The target is a DUF3060 domain-containing protein from Mycobacteriaceae.

Target sequence: MKWTTVGAALLCFAAGMAGGLAGGAPSAHAVPGDIHVYGVHETRTLDCNGGTLFINGVNNTVHAMGNCWAVTMQGSQNTVIAETIVNDVTVYGYDQTVYYHNGDPLLFDRGRELGMTNRLQRVAA

Starting antibody Fv, numbered sequentially along each chain: VH: QVQLQESGPGLVKPSQTLSLTCSFSGFSLSTSGESVGWIRQPSGKGLEWLAHIYYNDKKFYNPSLKSRLTISKDTSKNQVSLKITSVTAADTAVYFCAHGDTERTAFFYWGQGTLVTVSS VL: DIQMTQSTSSLSASVGDRVTITCRASQSILKELNWYQQKPGKAVKLLIYYTSLLHSGVPSRFSGSGSGTDYTLTISSLQQEDFATYFCQQSFSRLYTFGQGTKLEIK

This is the structural model for those sequences.
Amino acid sequence: MKWTTVGAALLCFAAGMAGGLAGGAPSAHAVPGDIHVYGVHETRTLDCNGGTLFINGVNNTVHAMGNCWAVTMQGSQNTVIAETIVNDVTVYGYDQTVYYHNGDPLLFDRGRELGMTNRLQRVAA
Amino acid sequence: QVQLQESGPGLVKPSQTLSLTCSFSGFSLSTSGESVGWIRQPSGKGLEWLAHIYYNDKKFYNPSLKSRLTISKDTSKNQVSLKITSVTAADTAVYFCAHGDTERTAFFYWGQGTLVTVSS
Amino acid sequence: DIQMTQSTSSLSASVGDRVTITCRASQSILKELNWYQQKPGKAVKLLIYYTSLLHSGVPSRFSGSGSGTDYTLTISSLQQEDFATYFCQQSFSRLYTFGQGTKLEIK
């Protein structure tokens, strides 16, 4: 996939971390249209098309159209504005923001007990 | 003072459906973020996670067992149920239910467990 | 699936010893690692969550550390009541997995 190739070219490819992207670990439950965003200070608009959005970077802004199955964010200071999130949101790190207009996803804020400042909210369209 | 207690049949014949109930107090599945999971332990062996249900009815299943598992909740009774179809001797274990939430993702409080034996 | 490996199935130690139990994940789990204690015939008890946070009521002689794929549970001065089996568990994936357990026995 174009997105994974760009990310793989610029990442510190750690054994085990990129297993699902660079032809490493097989996916028993391959999800069509999974999208990986790796970047610094980038703004992207994309269509989740029923897949999962993975973000691992710094200070990126992603406008996610369509139905996202899930959103998983690593890194810091990233922002996602999604049309719909169906199943779950998982956010690591600090100063991360996920806004979504529709859906009732599970919200896993992995920084809240550690005093990190993440914001996961349903917002009006 | 979170408390959980499992109840089950004790003995089940092969090919039948095993039904378990977790009754709990000190929290409610009407509260955002709350969850209950099921874990089992065959005699002398380790722990195996089976399934999880959240306050908003989202569910996760162990992939190796997913086709045989059904988790459900009755929020008004503070109960969560697990069904395992087509049981074999490999399903003989102590079954635990445990409390978790979306913020900490650990099993903070466990029931004492109930032994289920599948007699061949 | 993320595999959790506790390479030591049993340890023998004496009261007062410093004990370290290790756990390795098959991929990085970003410190989403929990430790549980189980005594024979007893309910499982959470000790530590998120690598190093002590659950309420857990004695301060228990500590946890690690990052990436490698994690440890340390008991700084072993007490009689600490002889039990210890399990690690990852919660990075919604599909939780446990290590095989390390049984801590009295010498």

All structures and outcomes described here are computational predictions, and none has been tested experimentally.

## Variant 1: VH 56 and 102

VH N56->L/T102->Y, in CDR-H2 and CDR-H3, gives a large predicted loss against the starting design, which remains the parent sequence. VH N56 originally hydrogen bonds to the backbone of target D104, while VH T102 bonds to the backbone of target L107 and rests against F108. Leucine cannot form the first bond, and tyrosine may be too bulky for the second site. The variant cannot be placed reliably on the target, however, so both explanations are tentative.

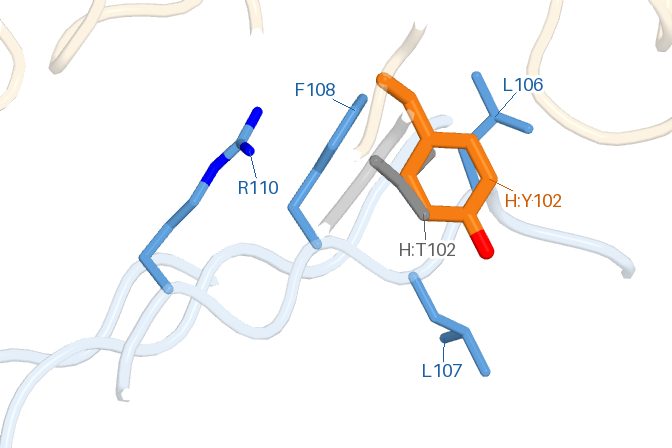
VH T102->Y, with the old side chain in gray, the new one in orange and target L106, L107, F108 and R110 in blue. These views use one predicted model apiece and draw its polar contacts as dashes; the text follows the consensus of the predictions, so the two can differ.

## Variant 2: VH 58 and VL 50

A large predicted loss follows from VH K58->V/VL Y50->W. In the parent sequence, VH K58 of CDR-H2 reaches the backbone of target V86 with a hydrogen bond and lies against L106, whereas VL Y50 of CDR-L2 only grazes target R110. Valine may be too short or tryptophan too large, but no dependable complex emerges to distinguish these possibilities.

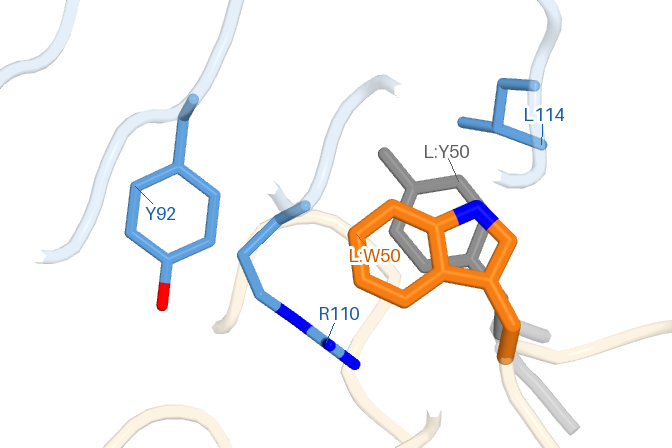
VL Y50->W beside target Y92, R110 and L114.

## Variant 3: VH 58

VH K58->M leaves the prediction essentially unchanged. Methionine gives up the hydrogen bond to target V86, but its long, flexible chain still meets L106 and also touches N87. The antibody shifts, so that VL E32 hydrogen bonds to target Y92, and framework residue VL Y49 bonds to and packs against target E113. These contacts may offset the missing bond. The parent sequence keeps its lysine.

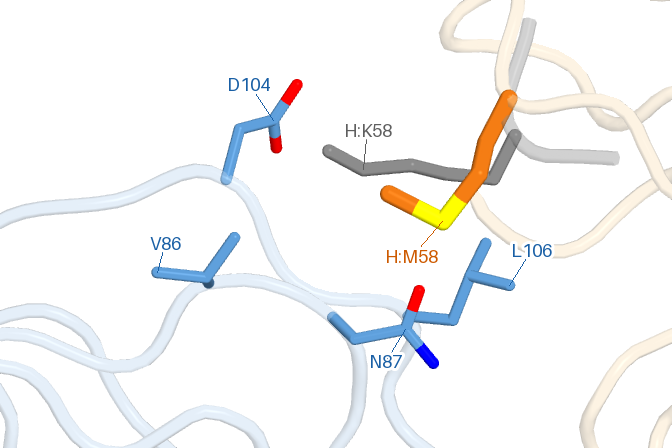
VH K58->M among target V86, N87, D104 and L106.

## Variant 4: VH 103 and VL 30

For VH E103->L/VL L30->F, the result is a large predicted loss. VH E103 in CDR-H3 uses its own backbone to hydrogen bond with target R110, and VL L30 in CDR-L1 sits against target Q74 and Y92. Leucine could in principle keep the backbone bond, which suggests a problem of side-chain fit at one or both sites. The variant's position is too uncertain to confirm this.

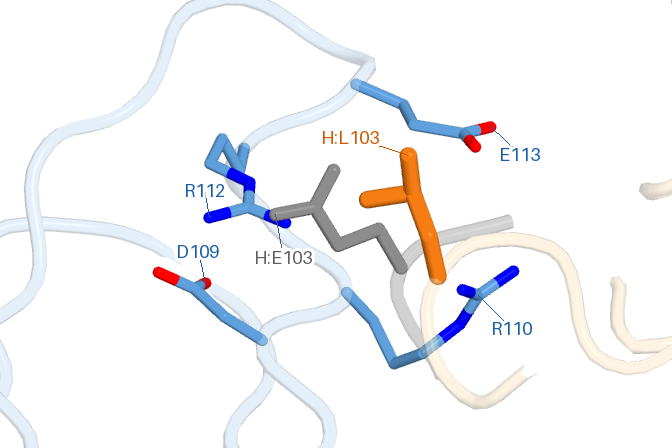
VH E103->L near target D109, R110, R112 and E113.

## Variant 5: VH 60

The single CDR-H2 substitution VH F60->N produces a large predicted loss. The phenylalanine ring lies against L106 on a target strand, and without it no reliable binding geometry is found. Small, polar asparagine is probably a poor partner for that leucine, suggesting that hydrophobic cover matters here.

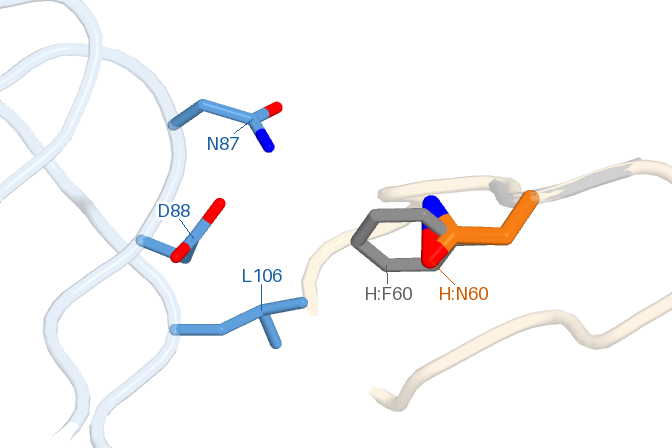
VH F60->N superimposed on the parent sequence's pose, with target N87, D88 and L106.

## Variant 6: VH 58 and 104

Introducing two aromatic residues, VH K58->F/R104->W, brings a large predicted loss. The lysine contacts target V86 and L106, while the backbone of VH R104 in CDR-H3 hydrogen bonds to target R110. Rigid rings may fit poorly where flexible, positively charged chains are accommodated, although the new contacts cannot be established and the two effects cannot be separated.

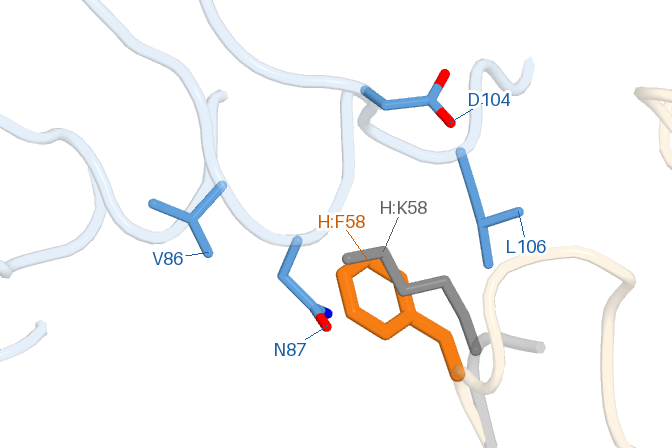
VH K58->F with target V86, N87, D104 and L106.

## Variant 7: VL 32

VL E32->D, in CDR-L1, yields a large predicted gain and becomes the parent sequence. Glutamate packs against target Y92 and R110 and forms a salt bridge with the arginine. Aspartate, one methylene shorter, keeps the salt bridge and the packing with Y92 while adding a hydrogen bond to that tyrosine.

Elsewhere, VL Y50 now lies against target R110 and hydrogen bonds to its backbone, and VL Y49 bonds to target E113. The shorter acid plausibly lets VL settle closer to this target loop without sacrificing the charge pair.

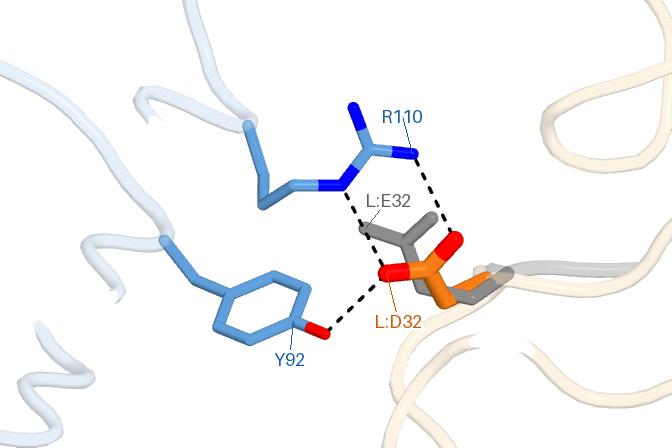
VL E32->D alongside target Y92 and R110.

## Variant 8: VL 30

Made alone on the new parent sequence, VL L30->F causes a large predicted loss. Leucine touches both target Q74 and Y92, whereas phenylalanine retains only Q74. The antibody also moves, and VL Y50 loses its packing and hydrogen bond with target R110. The larger ring thus appears to disturb contacts beyond its own site. It may have contributed to the loss in variant 4 as well.

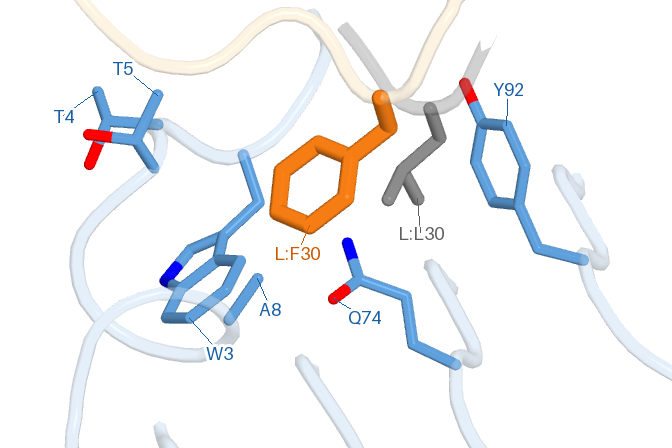
VL L30->F with target Q74 and Y92, together with W3, T4, T5 and A8.

## Variant 9: VH 103 and 105

With VH E103->I/T105->V in CDR-H3 there is a predicted gain, and both substitutions are carried forward. In the parent sequence, VH E103 forms a salt bridge with target R112 but also lies near the like-charged E113. Isoleucine forfeits the salt bridge, packs against both residues and preserves the bond from its own backbone to target R110. Valine, similar in shape to threonine, remains against target F108 and R110 but drops the hydrogen bond to R110. VH R104 also ceases to pack against target E113.

Relief of charge repulsion and better nonpolar packing may outweigh these lost contacts, though neither substitution can be credited individually.

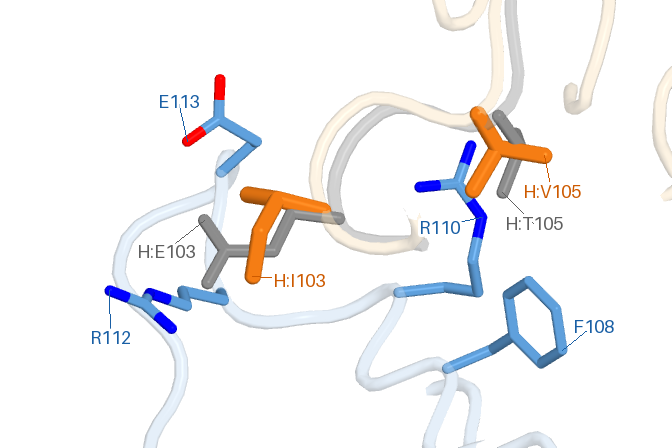
VH E103->I/T105->V beside target F108, R110, R112 and E113.

## Variant 10: VH 54 and 55

Replacing neighbouring CDR-H2 tyrosines, VH Y54->A/Y55->N, leads to a large predicted loss. VH Y54 covers target L106 and F108, and VH Y55 adds further contact with L106. Alanine and asparagine offer much less surface to this hydrophobic patch, which may be why the variant has no well-defined placement on the target.

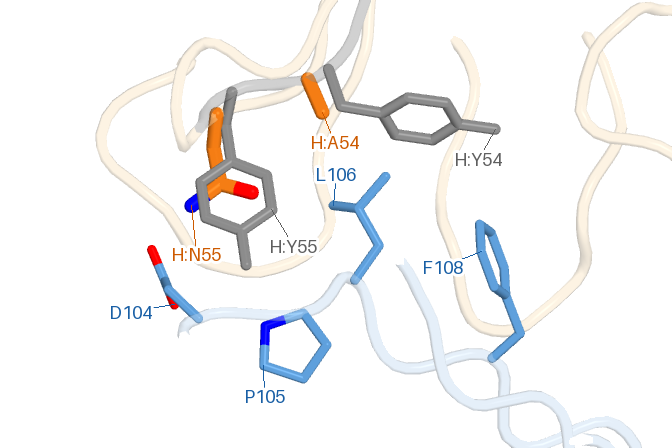
VH Y54->A/Y55->N near target D104, P105, L106 and F108.

## Variant 11: VH 54 and 103

VH Y54->S/I103->L registers a large predicted loss. Serine removes the ring that meets target L106 and F108, while leucine changes the branching of the side chain lying against target R112 and E113. Losing the ring is the more drastic chemical change, but the modelled complex is unreliable and leucine may share responsibility.

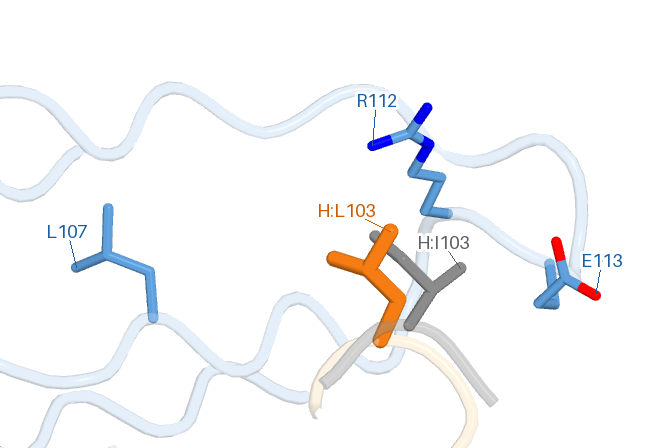
VH I103->L overlaid on the parent sequence's pose, with target L107, R112 and E113.

## Variant 12: VL 32 and 94

The outcome of VL D32->G/R94->A is a large predicted loss. Glycine has no side chain to maintain the salt bridge with target R110 or the hydrogen bond to Y92. In CDR-L3, alanine is probably too short to reach target F108 as VL R94 does. Either truncation could be responsible, and the variant's own contacts remain undetermined.

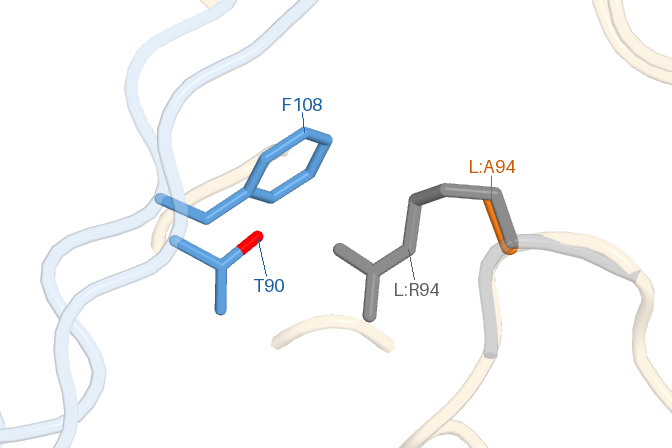
VL R94->A placed on the parent sequence's pose, with target T90 and F108.

## Variant 13: VH 56 and 105

VH N56->T/V105->L incurs a large predicted loss. Threonine touches target L106 instead of forming asparagine's hydrogen bond to the D104 backbone. Leucine meets target F108 and R110 just as valine does, yet the antibody is displaced and VL Y50 loses its bond to the backbone of target R110. The missing bonds may account for the result, with the shift arising from leucine's extra bulk, the change in CDR-H2, or both.

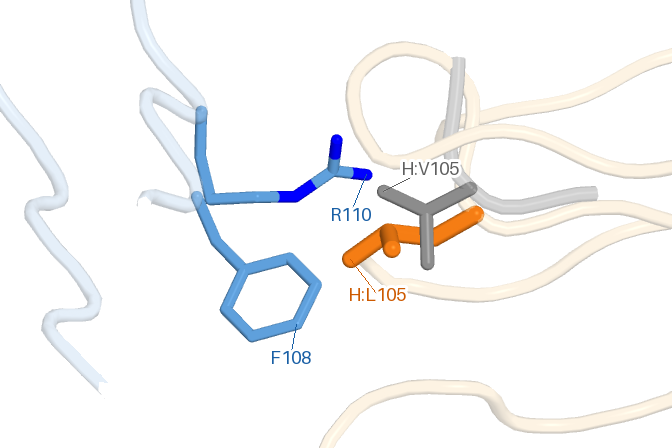
VH V105->L with target F108 and R110, the parent antibody superimposed on the variant's pose.

## Variant 14: VH 58

On its own, VH K58->F shows a large predicted loss. Like methionine in variant 3, phenylalanine contacts target N87 and L106 without bonding to V86. Here, however, the accompanying shift separates VH Y55 from target L106 and breaks the bond between VH N56 and the target D104 backbone. A new contact between VL L53 and target L114 apparently does not compensate. Although the parent sequences differ, the comparison suggests that the rigid ring costs more than the missing lysine bond.

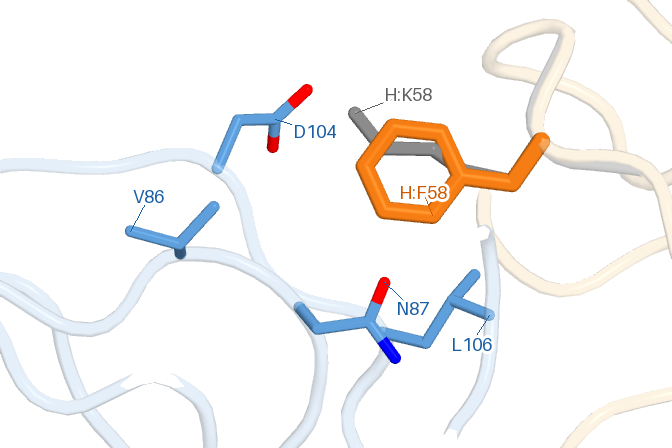
VH K58->F with target V86, N87, D104 and L106, the parent antibody overlaid on the variant's pose.

## Variant 15: VH 54 and VL 32

Combining VH Y54->F/VL D32->R results in a large predicted loss. Phenylalanine keeps a ring for target L106 and F108, lacking only the hydroxyl. Arginine, by contrast, replaces the acid that engages target Y92 and R110 with a longer, positive side chain. Repulsion from R110 is a plausible cause, but no trustworthy structure is obtained, and a role for the hydroxyl cannot be excluded.

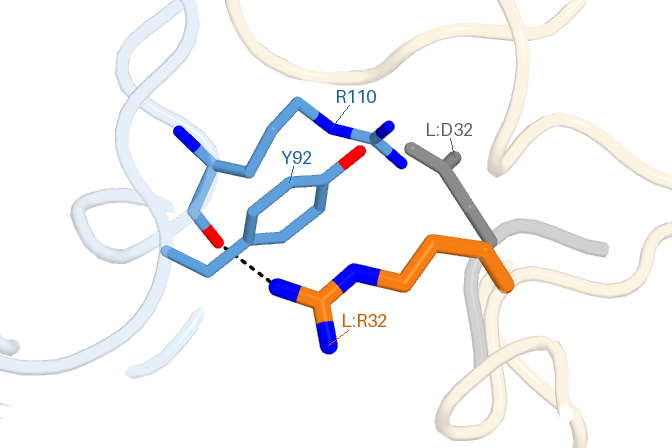
VL D32->R next to target Y92 and R110.

## What the predictions favor

The best design is variant 9, which carries VH E103->I/VH T105->V/VL E32->D. It represents a large predicted gain over the start, and its interface is modelled with confidence.

Final sequence: VH: QVQLQESGPGLVKPSQTLSLTCSFSGFSLSTSGESVGWIRQPSGKGLEWLAHIYYNDKKFYNPSLKSRLTISKDTSKNQVSLKITSVTAADTAVYFCAHGDTIRVAFFYWGQGTLVTVSS VL: DIQMTQSTSSLSASVGDRVTITCRASQSILKDLNWYQQKPGKAVKLLIYYTSLLHSGVPSRFSGSGSGTDYTLTISSLQQEDFATYFCQQSFSRLYTFGQGTKLEIK

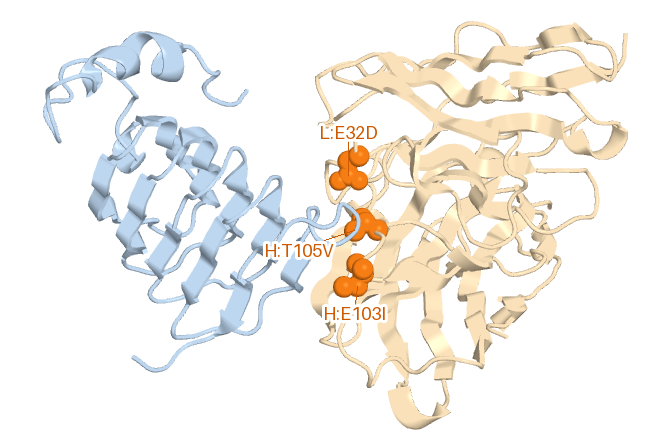
The final complex, with the target in pale blue, the antibody in pale orange and side chains that differ from the start as orange spheres.

The predictions favor a binder that covers target L106 and F108 with aromatic and nonpolar surface. VH Y54, Y55 and F60 surround the leucine, while VH Y54, T102 and V105 and VL R94 meet the phenylalanine. Among these, only VH F60 is tested in isolation. At the edge of the patch, the preferred residues are asparagine at VH 56, bonding to the target backbone, and a flexible lysine or methionine at VH 58.

Around target Y92 and R110, the clearest preference is for a short acid, aspartate, at VL 32, accompanied by leucine at VL 30 and by VL Y49 and Y50 bonding to the adjacent target loop. In CDR-H3, the favored pair is nonpolar and beta-branched: isoleucine at VH 103 against target R112 and E113, and valine at VH 105.

The predictions argue against phenylalanine at VL 30 or VH 58 and asparagine at VH 60. Less directly, paired substitutions warn against stripping the rings from VH 54 and 55 or removing or reversing the charge at VL 32. No variant that introduces a new aromatic ring gives a predicted gain, and the target appears to favor small adjustments of length and polarity over added bulk.